# Fitting a helical minibinder to a DUF3598 domain

The site on this DUF3598 domain-containing protein posed a mixed chemical problem. Its strands and loops carried aromatic and aliphatic side chains among charged ones, so a binder had to cover greasy surface without stripping water from charges that had no partner.

Target sequence: MGIGLNVGEWELLQRNVGEWRGWFDSLDRTLQCTKRQPSLLTLKPAPPGVPLNLTLLLWPEGAGSSSPHKLPAGEPEKRIVQSFMRLDPDMGVFGTGSFSRGTLYRSTWTKLYAEFGFLHDQRRHRLVLLWDGAGELDRIVLIREFLAGSSALERPPLEPDQLIGDWRCDLPSPGDNICFSASDLDRWIFLPDGGAFLAPAQIDSHQPFSIEALWLSSATRLERISRRYSEHGALSSVNHQLLTR

Starting minibinder, 73 residues: MEYTEEQKEFLEDLEIYLELAGLDYASLSDEEIDEFVEEYKEIFNSDPDDPFELMSGTSKFYNKLYDFYEERQ

A model of the two together, with the target as the first chain:
């Protein structure tokens, strides 16, 4: 099964266009922030025949202020430039403009990684998970981004009680309601800014597994992205739900 | 062509990866496979300090594959 370019997905990706200010937070396996870099990510509009251009600027730890909307004084320490004429094969974009990308096939030659990118209004919440060569979850990067010129702010850390109960599914189709119990949430890792993930700490190459992320963008709006891998290490499905209450 | 057992395992992984990416492995020449093998190993066996360096390298690899297939249209 291949995850290839979809014309509708390219158009949905354009919802991410803009100038996004925020932070890249590196977390260790105990979820302690080991490094915070102020960030500026710019995605320029890509009309037909024009590439989508991404520029990412990262400043050194300690350079920023408490406000995500104020750029640090001084020069960034890192500049990454990418240009896309089409979606990469390992990327999927969903009906909200949220997206996910990651390893298509995990083997002795490939490390497992996954990115979950949530988009709503003037906020982006992104999560990157990496496993080392031995299959242990090694690195977590939490990225919070706010549209330049907006008044958007970080939301409080997600608490399990905010998820418990019934949710109406609006995407991919209405009527597939979900109910969370406390026991459903026992293994989830809860993050700042309304995020959470569920992922194996150790990948067993002979068992299927899932990597999932949630984002509570408001008290009544929840997105869920799930990546499922076969027992042979191949990505078998990527699912997205928009849940409301 | 004779491959070591390690090379055979890698070629099987590459074939699976390309098929999952929606690309036709069977149309590649031996020389083209050798080029992709080197670049693929460099990208996926690297241990970058920044996860965006990994993702950027992966994107460059896919861009080369797309350019390659477009030239064969």
């Amino acid at each position: 099964m291949g995850i290839g370019l979809n014309v509708g997905e390219w158009e949905l990706l354009q919802r991410n266009v803009g100038e996004w200010r925020g932070w890249f937070d590196s977390l260790d396996r105990t979820l302690q922030c080991t490094k915070r870099q102020p960030s500026l990510l710019t995605l320029k509009p890509a009309p037909p025949g024009v590439p989508l251009n991404l520029t990412l600027l990262l400043w050194p730890e300690g350079a920023g202020s408490s406000s995500p909307h104020k750029l640090p004084a001084g020069e960034p320490e890192k500049r990454i430039v990418q240009s896309f004429m089409r979606l990469d094969p390992d990327m999927g974009v969903f009906g909200t403009g949220s997206f996910s990308r990651g390893t298509l096939y995990r083997s002795t030659w490939t490390k497992l990684y996954a990115e979950f990118g949530f988009l709503h209004d003037q906020r982006r919440h992104r999560l990157v998970l990496l496993w080392d060569g031995a299959g242990e979850l090694d690195r977590i990067v939490l990225i919070r981004e706010f549209l330049a010129g907006s008044s958007a702010l970080e939301r409080p850390p997600l608490e399990p009680d905010q998820l418990i109960g019934d949710w109406r599914c609006d995407l991919p189709s209405p009527g597939d309601n979900i109910c969370f119990s406390a026991s459903d949430l026992d293994r989830w890792i809860f993050l700042p800014d309304g995020g959470a993930f569920l992922a194996p700490a150790q990948i067993d190459s002979h068992q299927p597994f899932s990597i999932e992320a949630l984002w509570l963008s408001s008290a009544t709006r929840l997105e869920r992205i799930s990546r499922r891998y076969s027992e042979h290490g191949a990505l078998s499905s990527v699912n997205h739900q928009l849940l409301t209450r | 062509m004779e491959y070591t057992e390690e090379q055979k395992e890698f070629l099987e992984d590459l074939e699976i990866y390309l098929e999952l990416a929606g690309l036709d492995y069977a149309s590649l020449s031996d020389e083209e496979i050798d080029e992709f093998v080197e670049e693929y190993k460099e990208i996926f066996n690297s241990d970058p300090d920044d996860p965006f360096e990994l993702m950027s390298g992966t994107s460059k690899f896919y861009n080369k594959l797309y350019d390659f297939y477009e030239e064969r249209q």

Every structure and binding verdict here was computed rather than measured. Each variant was made from the running best and compared with it. All replacements were in the binder.

## Variant 1: D50L and Y62K

This variant showed poorer predicted binding and was dropped. It removed a loop charge and exchanged a helix 3 aromatic for lysine. Neither it nor the start docked reliably, so contacts could not explain the result.

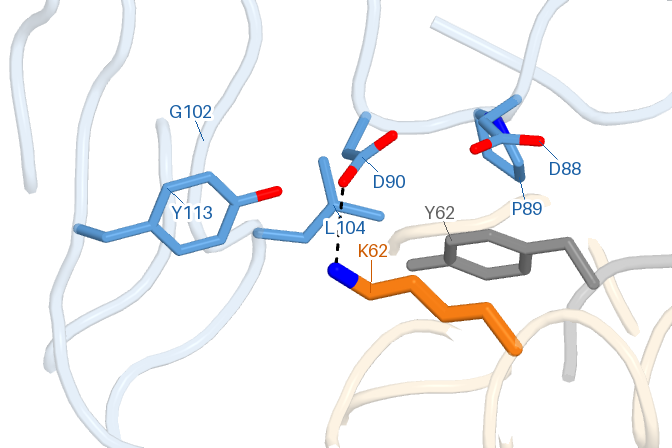
Y62K with target D88, P89, D90, L104 and Y113, showing the old side chain in gray, the new in orange and target residues in blue. Only one of the repeated predictions is pictured each time, with dashes for its possible hydrogen bonds; the discussion ignores those that don't recur across predictions.

## Variant 2: E19I and D49Y

This mutant was expected to bind less avidly than the start, which was retained. Acids in helix 1 and a loop became more hydrophobic residues, but the binder's placement remained uncertain.

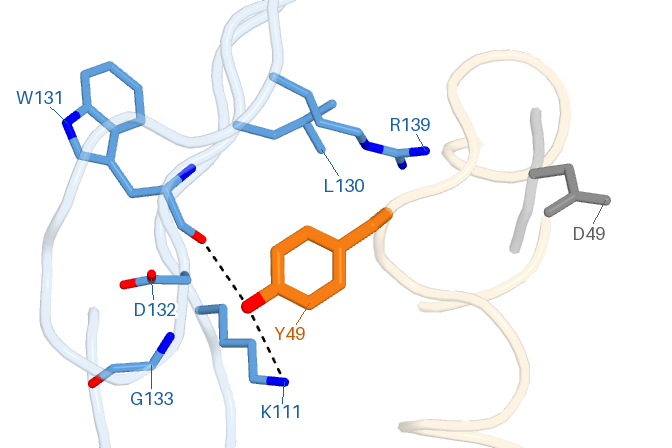
D49Y with target K111, L130, W131 and R139, the old binder laid onto the new pose.

## Variant 3: M55F

M55F seemed to hurt predicted binding and was discarded. A rigid ring replaced a flexible helix 3 side chain, again without a trustworthy pose to interpret.

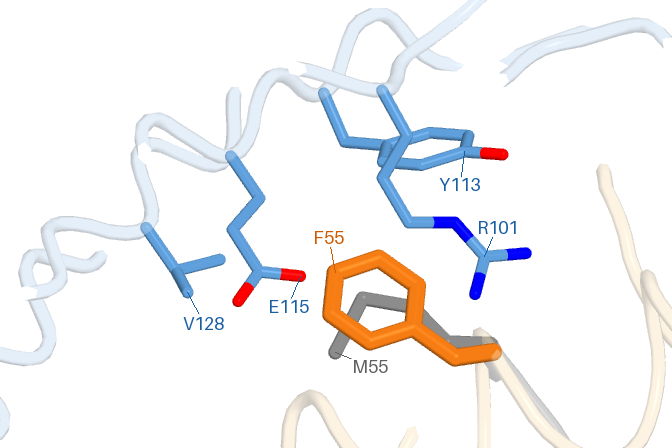
M55F with target R101, Y113, E115 and V128.

## Variant 4: Y40H

Y40H was a predicted loss for binding, so the start stood. Helix 2 received a smaller, more polar ring, whose contacts could not be assigned.

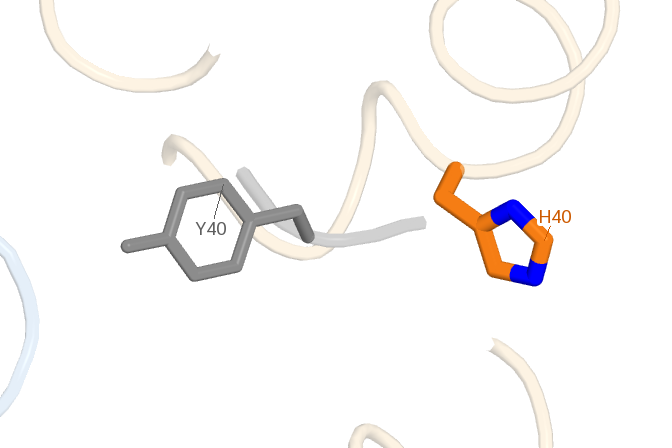
Y40H, the old binder laid onto the new pose, with no target residue close enough to draw.

## Variant 5: E12K

Given E12K, the model expected improved binding, and this became the running best. K12, in helix 1, made no consistent target contact. Reversing a charge on this very acidic binder may have eased repulsion, but no specific interaction explained the gain.

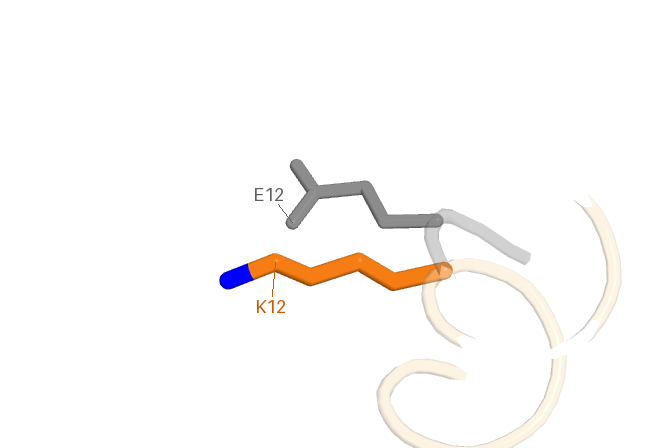
E12K, with no target residue close enough to draw.

## Variant 6: Y17F and F52V

There was reason to expect much stronger binding from this pair, and both were carried forward. In helix 1, Y17 had rested against target L104, whereas F17, lacking the hydroxyl, also reached target P89. In helix 3, V52 kept the phenylalanine's contacts with target L56 and I80 and added target F24.

Elsewhere, binder E6 and E9 gained contacts along the target's S107–W109 loop, while binder F10 and Y62 lost some of theirs. Both replacements plausibly fitted their nonpolar neighbors better, but neither could be credited alone.

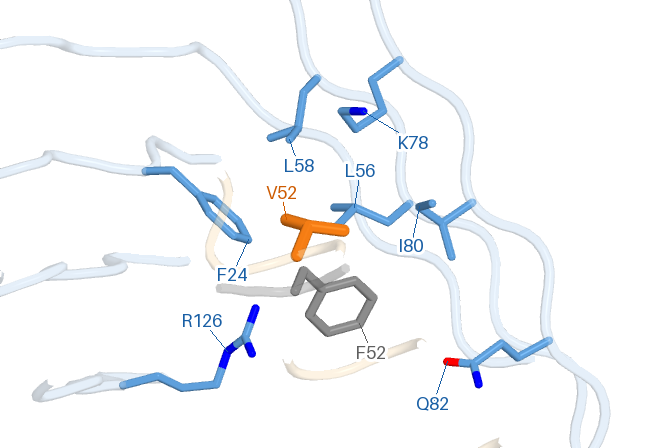
F52V with target F24, L56, I80 and R126.

## Variant 7: N45V

The N45V variant showed far poorer predicted binding and was rejected. N45, in helix 2, had hydrogen-bonded to the backbone of target W109. Valine, with no polar side-chain group, only leaned against that residue. Binder E9 also lost its bond to the target T108 backbone, suggesting that the asparagine helped hold the binder against this loop.

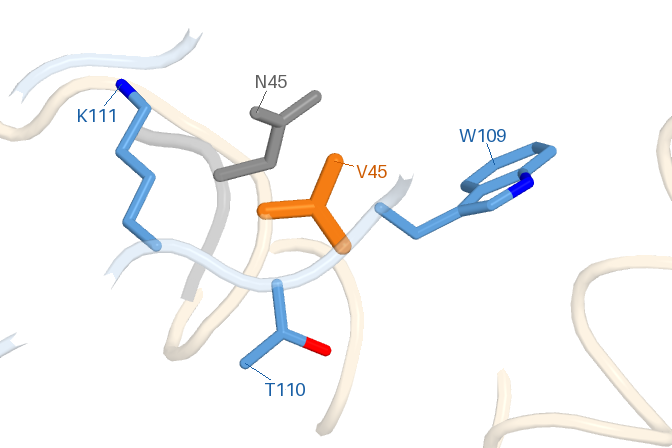
N45V with target W109, T110 and K111.

## Variant 8: M55F

On this background, the M55F mutant was expected to bind far less avidly than the running best, so methionine stayed. M55 had touched target E115, and the ring added target R101, Y113 and V128. However, binder E9 lost hydrogen bonds to target T108 and W109. Extra local packing apparently came at the expense of helix 1's fit.

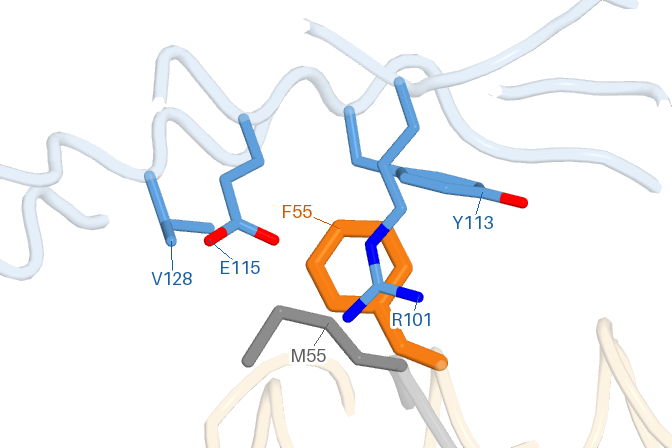
M55F among target R101, Y113, E115 and V128.

## Variant 9: E5Q and L20R

These helix 1 changes seemed to do little to predicted binding and were not kept. Position 5 went from grazing target W109 to grazing target T108. L20 had covered target I3, P89 and L104, while arginine retained only L104. Binder M55 gained contact with target Y113, but the contacts did not clearly explain the tolerance.

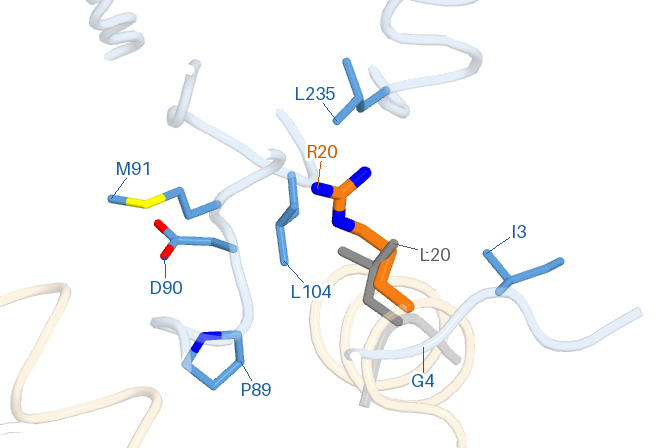
L20R with target I3, P89, D90 and L104.

## Variant 10: D30E

D30E was a large predicted loss for binding and was dropped. Neither acid at this helix 2 position held a lasting target contact. Yet the pose shifted, separating binder E6 from target W109 and binder E9 from target Y105 and S107. Why one extra methylene did this was unclear.

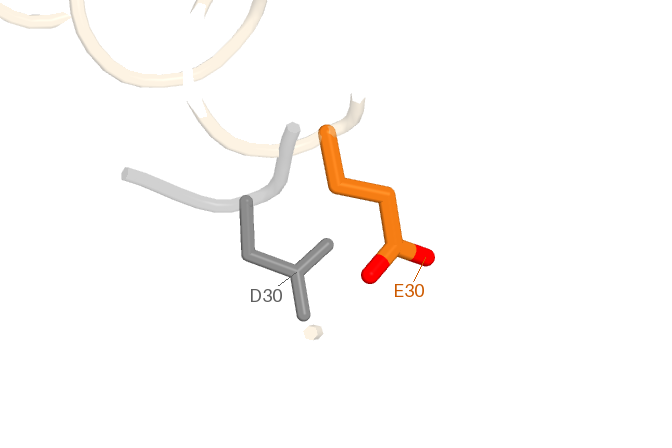
D30E, the old binder laid onto the new pose, with no target residue close enough to draw.

## Variant 11: N45A and E53D

Given this pair, the model expected greatly diminished binding, and neither was kept. Alanine lost the hydrogen bond to the target W109 backbone, and the binder moved. In helix 3, the shorter D53 preserved the salt bridge to target K78. Together with N45V, this cast suspicion on losing the amide, although E53D could have contributed.

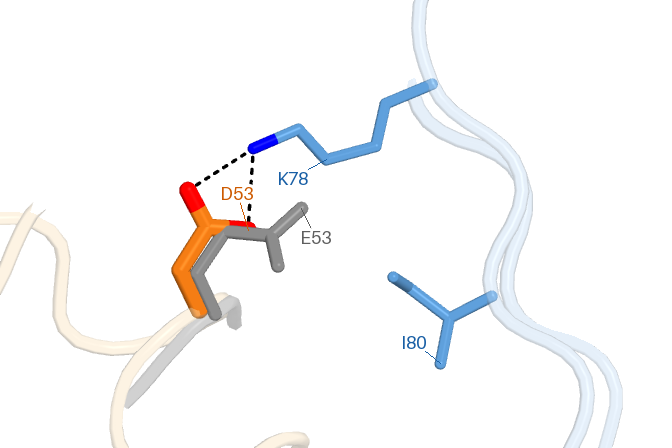
E53D with target K78 and I80.

## Variant 12: V52E

There was reason to expect that V52E made binding stronger, and it became the running best. Glutamate gave up valine's contact with target F24, still lay against target L56 and I80, and formed a salt bridge with target R126. That pairing probably outweighed repulsion from nearby target E115. Glutamate can serve two roles, packing through its methylenes while its tip pairs with a charge.

Binder N45 also gained hydrogen bonds with target K111, and the salt bridge to target R139 passed from binder D49 to D47.

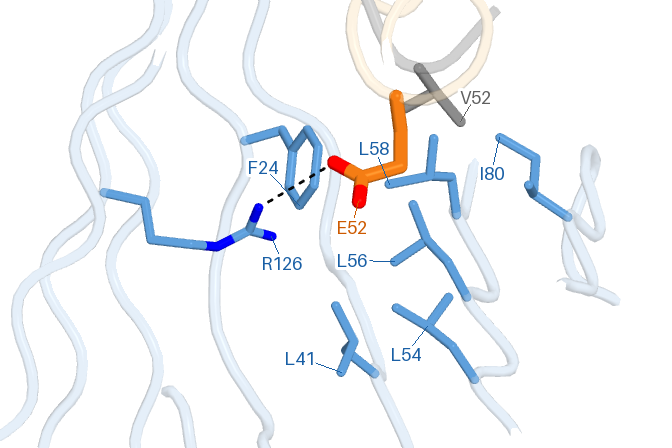
V52E with target F24, L56, I80 and R126.

## Variant 13: D13M

The D13M variant showed essentially unchanged predicted binding, so aspartate stayed. In helix 1, D13 had touched target Y105 and hydrogen-bonded to its backbone. Methionine instead lay against target L104 and Y105, and the added nonpolar contact may have offset the lost bond.

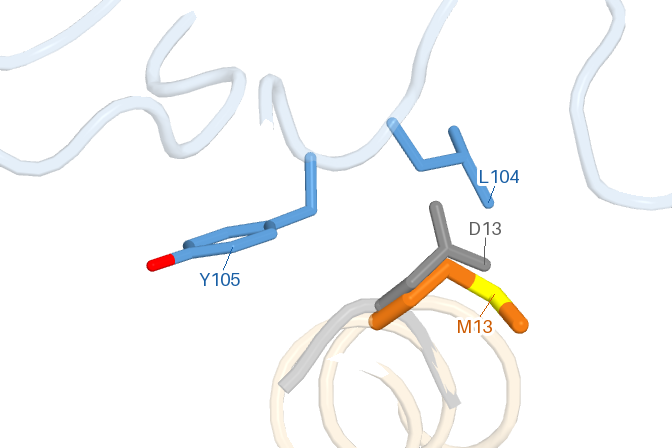
D13M with target L104 and Y105.

## Variant 14: L20R

The L20R mutant was expected to bind far less avidly than the running best and was rejected. Leucine's packing against target L5, P89 and L104 gave way to a hydrogen bond with the P89 backbone. Binder N45 also lost its bonds to target W109 and K111. Because L20R had been tolerated alongside E5Q and before V52E, its cost apparently depended on the surrounding sequence.

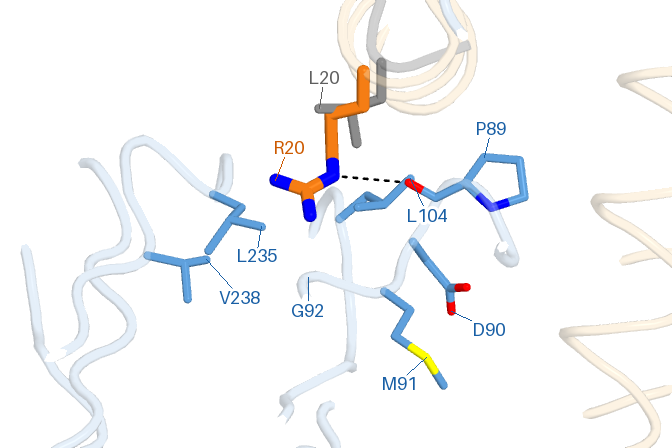
L20R with target P89, D90, L104 and L235.

## Variant 15: E6K and I16V

These helix 1 changes seemed to hurt predicted binding badly and were discarded. K6 touched target W109, as E6 had. I16 had spanned target L104, Y105 and A234, but the smaller valine reached only Y105. Binder E9 also lost contacts with target Y105 and T108. Reduced packing, the charge reversal or both could have been responsible.

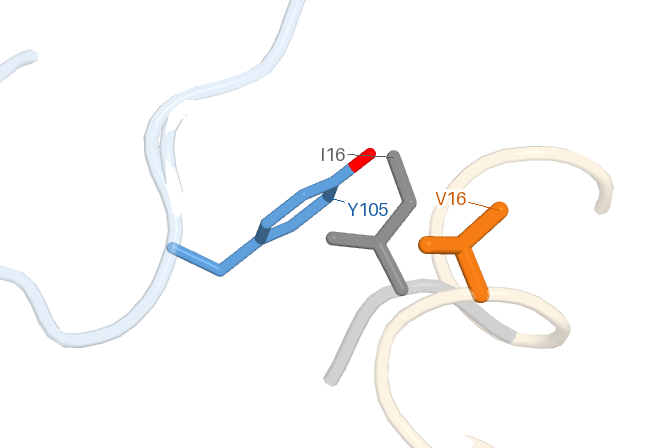
I16V with target Y105, the old binder laid onto the new pose.

## Variant 16: L20V and N63L

This pair was a large predicted loss for binding and was dropped. L20 had nestled against target L5, P89 and L104, while N63, in helix 3, had hydrogen-bonded to target R86 and D88. The variant no longer docked reliably. Valine's shorter reach and leucine's nonpolar side chain were both plausible causes, but they could not be separated.

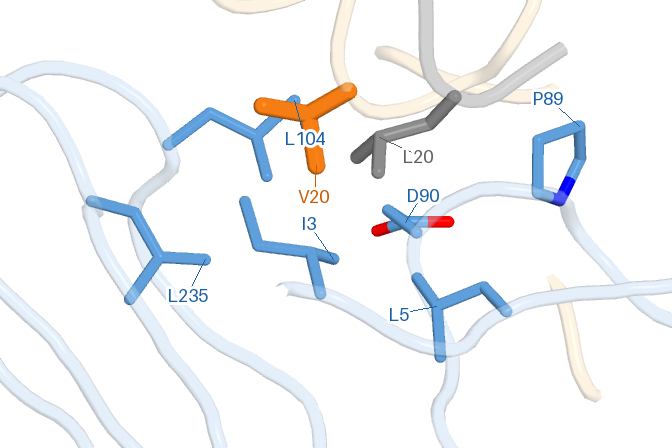
L20V with target L5, P89 and L104, the variant laid onto the earlier design's pose.

## What the target wanted

The overall best was variant 12, which carried E12K, Y17F and F52E, the last by way of valine. It had a confidently modelled interface and far better predicted binding than the start.

Final sequence: MEYTEEQKEFLKDLEIFLELAGLDYASLSDEEIDEFVEEYKEIFNSDPDDPEELMSGTSKFYNKLYDFYEERQ

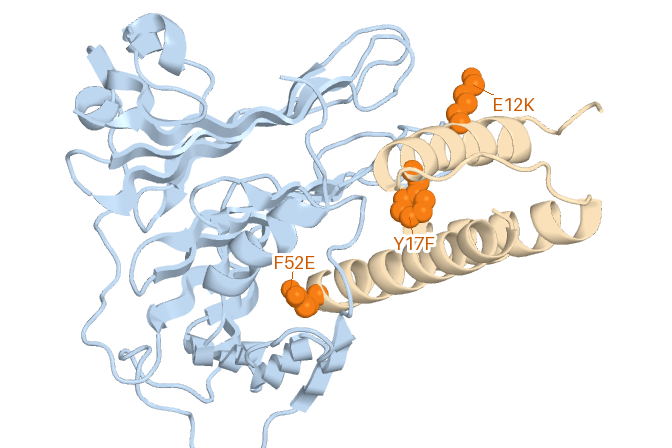
The final complex, with the target pale blue, the binder pale orange and side chains differing from the start as orange spheres.

In binder helix 1, the predictions favored nonpolar I16, F17 and L20 over the patch around target P89, L104 and Y105, with binder E9 hydrogen-bonding to target T108 and W109. In helix 2, they favored an amide at position 45 to meet the target's loop backbone.

Against the target's strands, the favored design used acids: binder D47 paired with target R139, binder D50 and E53 with target K78, and binder E52 with target R126. Of these, only E52 had its benefit isolated. Helix 3 also kept flexible M55, and its polar N63 bonded to target R86 and D88.

The predictions argued against phenylalanine at binder position 55, nonpolar residues at 45 and, in the final background, arginine at 20. Shortening I16 or L20 was suspect, though tested only in pairs. Even a conservative replacement away from the interface, D30E, carried a large predicted cost, so each replacement had to be judged across the whole interface.